Student: Which surface does this nanobody cover on its target, the putative 5-carboxymethyl-2-hydroxymuconate Delta-isomerase from Legionella?

Target: MPHLTLEYSSNIIEKDKLLSFFSECHAILATSLPANLASCKSRALCSDIFYIADGDSKHAFIHLDIKVMAGRSDETLQSTAHQLMELLNIYFEESMKKFQLQISIEISELGEFFLKSTR

Starting binder: QVQLQESGGGLVQAGGSLRLSCAKSGRSSNILSMGWFRQAPGKEREFVAAILWSAGITNYADSVKGRFTILRDKGMNTAYLQMNSLEPEDTAVYYCAASNYVRLREEQVDFWGQGTQVTVSS

A model of the two together, with the target as the first chain:
């Protein structure tokens, strides 16, 4: 049951491509973890007010947070993060050219008290 | 097991056009990217174009940008490479490639086609 959250600074250019980006993220997760495609859920959060390093307007950020069910090896999680980082570089190329863009990914396991509706 | 069947090569005059096709068959649901590489005589195989299977996002080698277009038809499980404004330097064997990775790198290609000769005469 992967949950994806993409946080980004409001100066990012590719906002019209986020649904397509999430679609490809879900394809990666279905292949790499693997995950059930039907259980993948994504949302985007825009940071309208942000401050990076020295505050220069050249700075931008994207952070992808992914929470997954426990039970995958470190190698599987590392491979998955690598594919998602490559996808981020593909999708946000214009922002990378215009800004000093910092991109980060974190994959973590859902906590021990995670519940989901069974029906 | 994924199998790739290529078609569409041949001989064409400089300035002409060709369209390559690559149909994937078998259990291909794990394919995240498809594309083409080419190998001219005496040279190393080089990247030409790639497409993300789900999203349709494309990328191209600098040498073919503006002249080549990669497309896919999900219903036909087929990728196409439309090659326009062909030059003698485009002469090569073109190999369809498919990968379980989003970036189509030669060392990470999981399946290769048989190769299709494209010859551009001056």
């Amino acid at each position: 049951m992967p949950h994806l959250t993409l946080e980004y600074s409001s100066n990012i250019i590719e906002k019209d491509k986020l649904l397509s980006f999430f679609s490809e993220c879900h394809a990666i997760l279905a292949t790499s973890l693997p995950a059930n495609l039907a259980s993948c859920k994504s949302r985007a959060l825009c940071s309208d007010i942000f401050y990076i390093a020295d505050g220069d307007s050249k700075h931008a950020f994207i952070h992808l947070d992914i929470k997954v069910m426990a039970g995958r090896s470190d190698e599987t999680l590392q491979s998955t993060a690598h594919q998602l980082m490559e996808l981020l570089n593909i999708y946000f190329e214009e922002s990378m050219k215009k800004f000093q863009l910092q991109i980060s990914i974190e994959i973590s396991e859902l906590g021990e008290f995670f519940l989901k509706s069974t029906r | 097991q994924v199998q790739l069947q290529e078609s569409g090569g041949g001989l064409v005059q400089a300035g002409g056009s060709l369209r390559l096709s690559c149909a994937k068959s078998g259990r291909s649901s794990n394919i995240l990217s498809m594309g083409w590489f080419r190998q001219a005589p005496g040279k190393e195989r080089e990247f030409v174009a790639a497409i993300l299977w789900s999203a349709g996002i494309t990328n191209y080698a600098d040498s073919v940008k503006g002249r080549f277009t990669i497309l896919r038809d999900k219903g036909m499980n087929t990728a196409y490479l439309q090659m326009n404004s062909l030059e003698p330097e485009d002469t090569a064997v073109y190999y369809c490639a498919a990968s379980n990775y989003v970036r189509l790198r030669e060392e990470q290609v999981d399946f290769w086609g048989q190769g299709t000769q494209v010859t551009v005469s001056s």

Tutor: A helical patch, where the target's nonpolar A27, I28 and I90 lie among its polar Q83 and acidic E24 and E86. Numbering is sequential along each chain, not an antibody scheme. Every structure and binding outcome here is a computer prediction, not a measurement.

Student: What happens to binding with S29->Q, L52->F, I57->T and N100->H?

Tutor: It likely goes down. In the baseline, our best design so far, CDR2's L52 and I57 rest against target E24 and Y91, and N100's backbone hydrogen-bonds to target Q83. The variant has no reliable pose, so the cause is unclear.

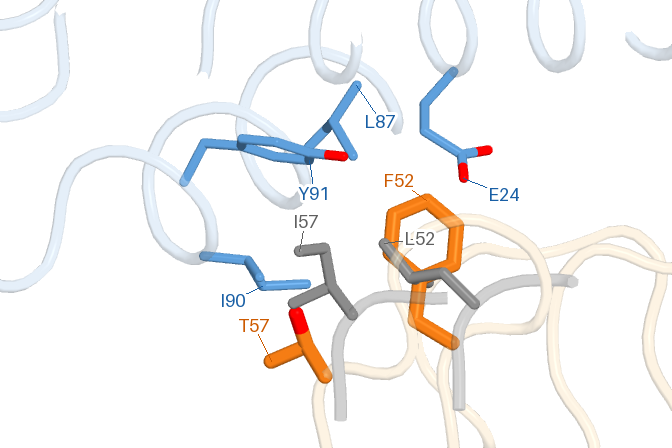
Binder L52->F and I57->T near target E24 and Y91, with old side chains gray, new ones orange and target residues blue. The close-ups each come from a single predicted structure, whose polar contacts are dashed; the text counts only contacts that most of the models share.

Student: True or false: S29->M, L32->S, L52->Q and R103->Y loosen binding.

Tutor: True, it is predicted to be far weaker. Binder L32 normally covers target A27 and I28, while R103 pairs with target E86. Losing that nonpolar bulk and positive charge may explain why the variant cannot be placed confidently.

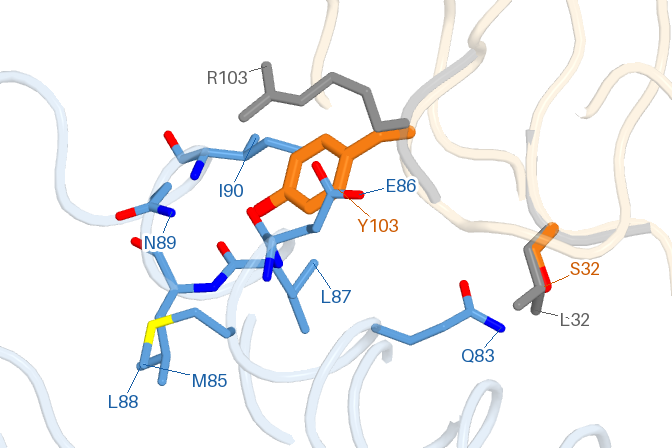
L32->S and R103->Y, laid onto the baseline pose, with target E86 and I90.

Student: Should Y101->I, V102->I, R103->Q and R105->M bind worse than the baseline?

Tutor: Yes, worse is the prediction. This CDR3 stretch holds target Q83 and E86. Its new arrangement is uncertain, but neither glutamine nor methionine can replace the arginines' salt bridges to E86.

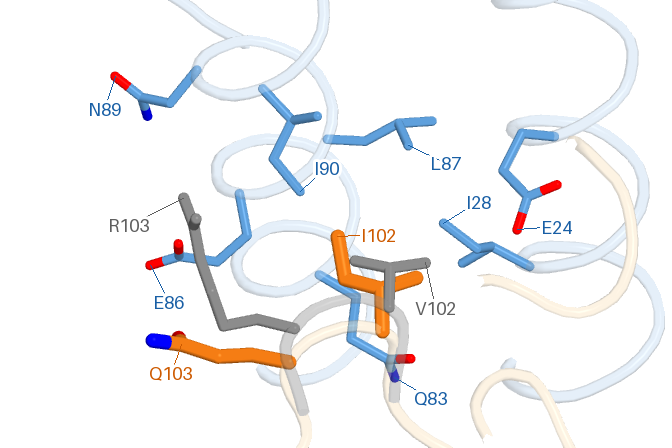
V102->I and R103->Q near target I28, E86 and I90.

Student: Is I57->G likely to gain or lose affinity?

Tutor: Likely to gain, so it joins the baseline. Position 57 gives up touching target Y91 and R103 loses its packing against target E86, but S54 gains a hydrogen bond to target S23's backbone. Glycine may let CDR2 settle more comfortably.

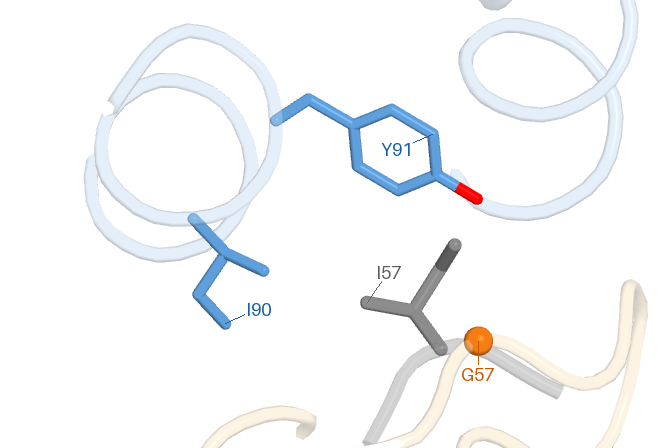
I57->G near target I90 and Y91.

Student: Are L52->K, A55->K, R103->S and R105->N favorable together?

Tutor: No, they are predicted to be very unfavorable, with no dependable pose. Both arginines that pair with target E86 disappear. Lysines near target E24 might seem complementary, but could crowd the places where L52 and A55 fit.

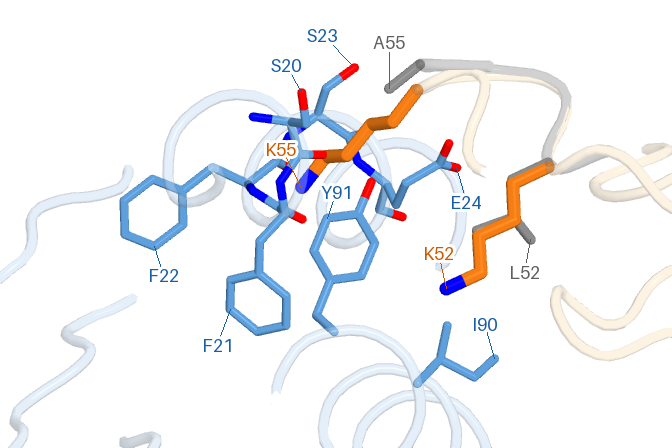
A55->K and L52->K, laid onto the baseline pose, near target S20 and E24.

Student: How does binding shift, if at all, with A55->N, N100->H, Y101->Q and R103->I?

Tutor: It likely shifts far downward. A55 had nestled against target S20 and E24, N100 and Y101 had met target Q83, and R103 had bridged to target E86. The missing charge is one suspect, though the new contacts are unresolved.

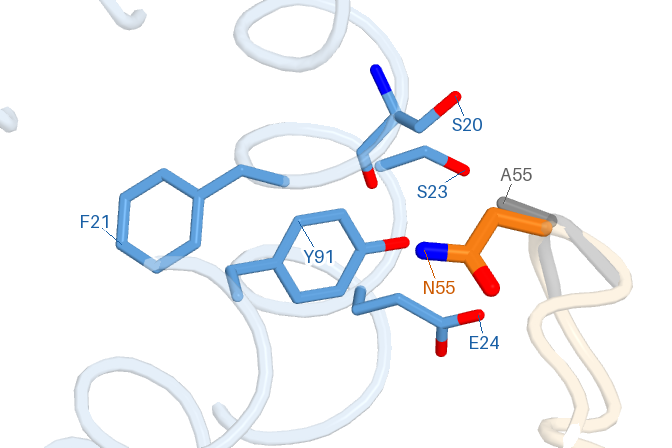
A55->N, laid onto the baseline pose, near target S20 and E24.

Student: What happens with N30->H, L32->D, L52->D and G56->A?

Tutor: Binding likely drops steeply. No trustworthy pose emerges, but aspartate seems a poor substitute for either leucine: position 32 faces the target's nonpolar A27 and I28, and position 52 faces its negatively charged E24.

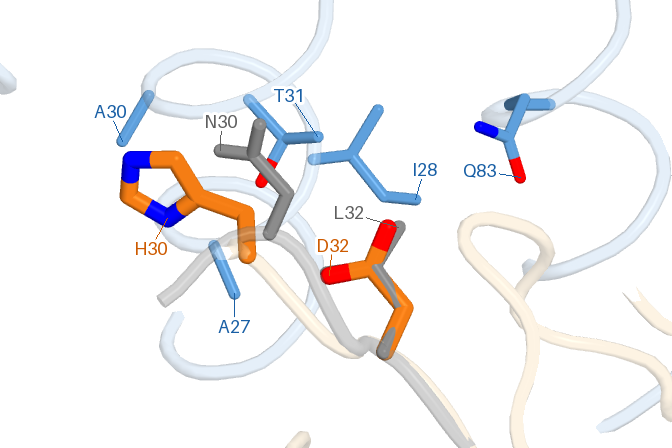
L32->D and N30->H, laid onto the baseline pose, near target A27, I28 and T31.

Student: True or false: R105->K binds less tightly than the baseline.

Tutor: False; predicted binding is roughly equal. Arginine's salt bridge to target E86 goes, and lysine finds no lasting contact, suggesting that this bridge is dispensable while R103 remains. The baseline keeps R105.

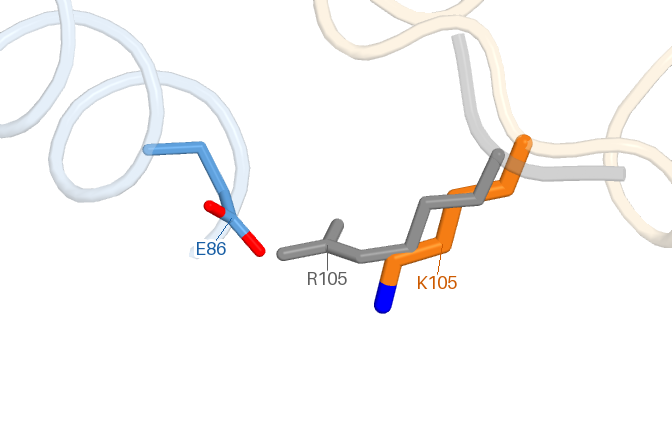
R105->K near target E86.

Student: Should L32->F, S54->T, A55->S and V102->M bind worse?

Tutor: Yes, it is expected to be much worse. L32 and V102 both lean on target I28, while S54 and A55 lie against target E24. Every replacement is larger, so crowding is plausible, though there is no firm pose to show it.

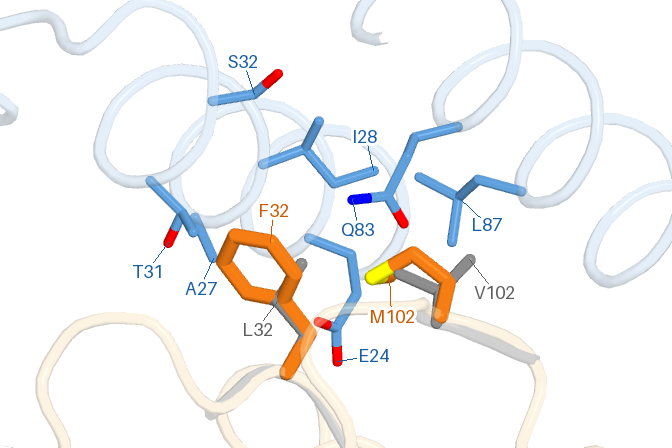
V102->M and L32->F, laid onto the baseline pose, near target A27, I28 and L87.

Student: Would S54->N alone gain or lose affinity?

Tutor: It likely loses affinity. Serine hydrogen-bonds to both the side chain and backbone of target S23. N54 instead touches target A27 and bonds through its backbone to target E24, apparently a poor trade with this larger side chain.

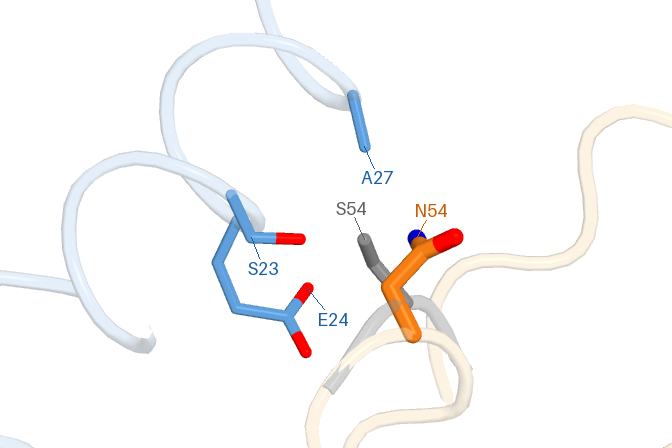
S54->N near target S23, E24 and A27.

Student: Is combining L32->I, S54->A, A55->G and Y101->Q favorable?

Tutor: Yes, the predicted gain is large, and all four enter the baseline. The bonds to target S23 go, but the binder's backbone at A54, G55, G56 and G57 now hydrogen-bonds to target E24. Small residues may let the loop cradle that carboxylate.

I32 still covers target A27 and I28, and L52 also reaches target I90. Q101 gains a hydrogen bond to target Q83 as N100 loses one. No single mutation can take the credit.

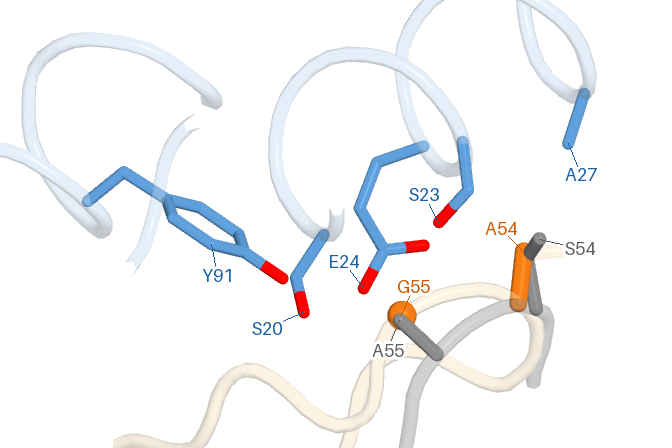
A55->G and S54->A near target S20, S23 and E24.

Student: Does binding shift with S29->D?

Tutor: It is predicted to stay about level, so S29 remains. Neither residue steadily touches the target from this CDR1 position. R103 loses its packing against target E86, with little apparent cost.

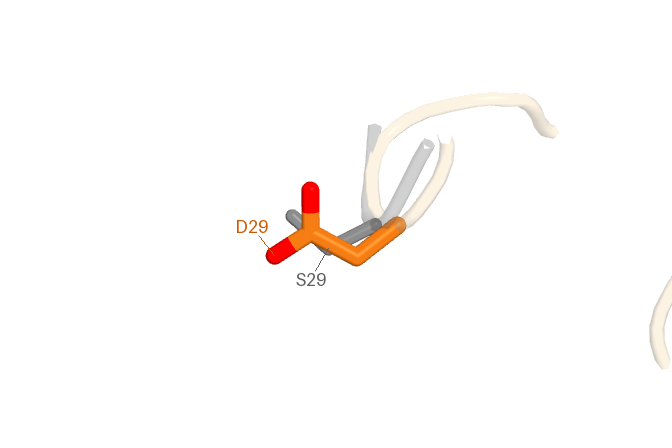
S29->D, with no target residue close enough to draw.

Student: What happens with A54->L, G55->R, G56->R and R103->G?

Tutor: Binding likely falls a long way, and the pose becomes uncertain. Three bulky side chains enter the turn around target E24, where they may not fit, while glycine removes R103's reach to target E86 and I90.

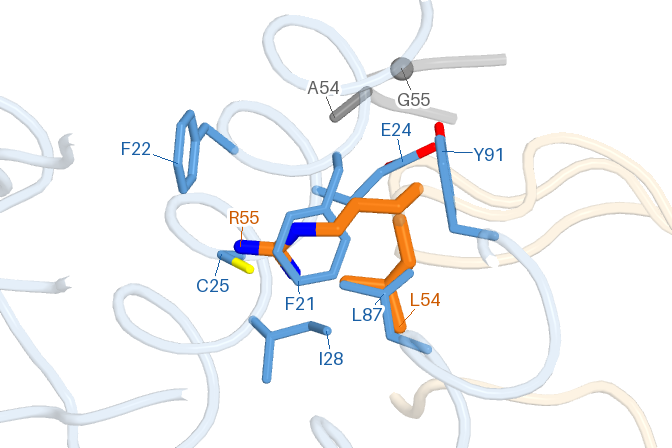
A54->L and G55->R, laid onto the baseline pose, near target E24 and Y91.

Student: True or false: G56->F weakens binding.

Tutor: True, and the computed loss is large. F56 keeps the backbone bond to target E24, though Q101 loses its hydrogen bond to target Q83. The contacts hardly explain so big a drop; perhaps the turn needs a shape that glycine adopts more easily.

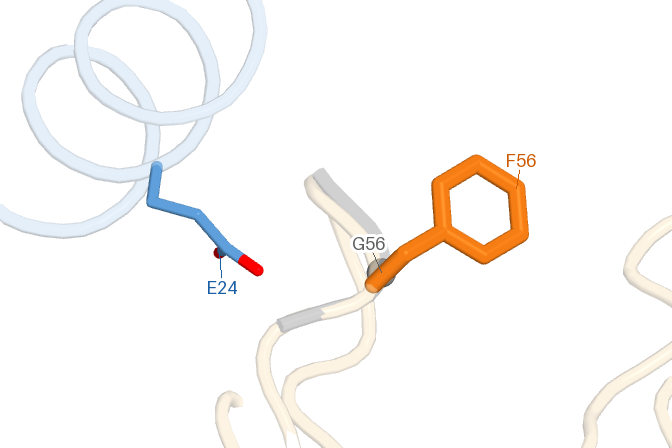
G56->F near target E24.

Student: Should I32->G, L52->N, A54->R and G55->Y bind worse than the baseline?

Tutor: Yes, far worse by prediction, with no convincing pose. This step removes the nonpolar side chains against target A27, I28 and I90 and adds bulk around target E24. Either could be costly.

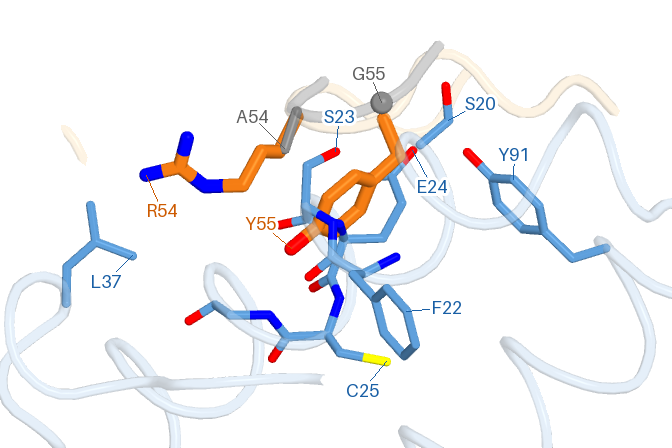
A54->R and G55->Y, laid onto the baseline pose, near target S23, E24 and Y91.

Student: Do S29->E, N30->G, L104->M and Q108->N gain or lose affinity?

Tutor: They likely gain affinity, and all four are carried forward. N30 had rested against target T31, which G30 only grazes. The other three positions have no stable target contact before or after, so the contacts leave this gain unexplained.

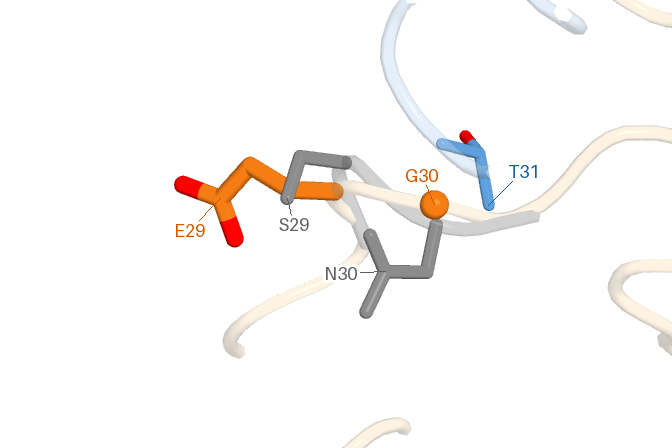
N30->G and S29->E with target T31.

Student: Are L52->D, A54->K, G56->R and N100->Q favorable?

Tutor: No, modelled binding is far weaker. In this baseline, L52, A54 and G56 engage target E24, and N100's backbone again bonds to target Q83. Aspartate could repel E24 and the long side chains could distort the turn, but the pose is too uncertain to tell.

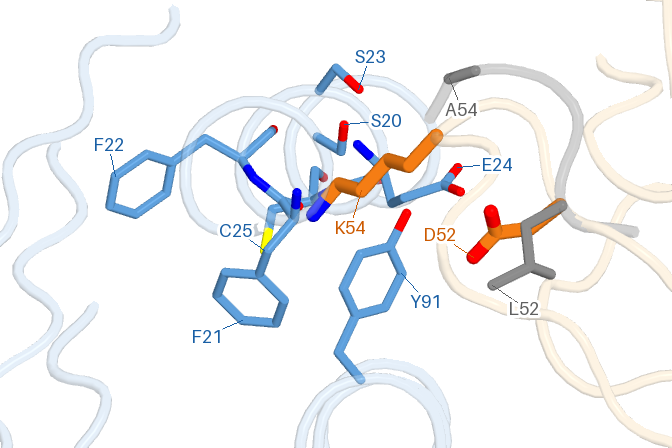
L52->D and A54->K, laid onto the baseline pose, near target E24 and Y91.

Student: Which design comes out best overall?

Tutor: The one carrying S29->E, N30->G, L32->I, S54->A, A55->G, I57->G, Y101->Q, L104->M and Q108->N. It is predicted to bind far better than the start, with a confidently modelled interface.

Final binder: QVQLQESGGGLVQAGGSLRLSCAKSGRSEGIISMGWFRQAPGKEREFVAAILWAGGGTNYADSVKGRFTILRDKGMNTAYLQMNSLEPEDTAVYYCAASNQVRMREENVDFWGQGTQVTVSS

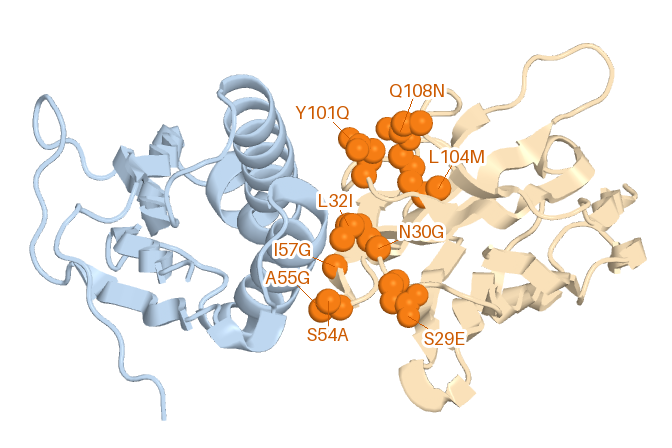
The final complex, with the target pale blue, the binder pale orange and side chains that differ from the start as orange spheres.

Student: So what does this target want from a binder?

Tutor: The predictions favor a compact CDR2 turn, alanine at 54 and glycines at 55 to 57, whose backbone hydrogen-bonds to target E24 and also reaches target S20 and Y91. Around it, they favor medium-sized nonpolar side chains: I32 on target A27 and I28, L52 on target E24 and I90, and V102 on target I28 and L87.

Polar partners complete the interface. Binder N100 and Q101 meet target Q83, framework K65 pairs with target E93, and positively charged R103 pairs with target E86. R103 is never changed alone, so its importance is inferred, while R105 tolerates lysine.

The predictions argue against bulk at binder positions 54 to 56, most directly at 54 and 56. From combined mutations only, they also discourage polar or charged residues at 32 and 52 and losing the positive charge at 103.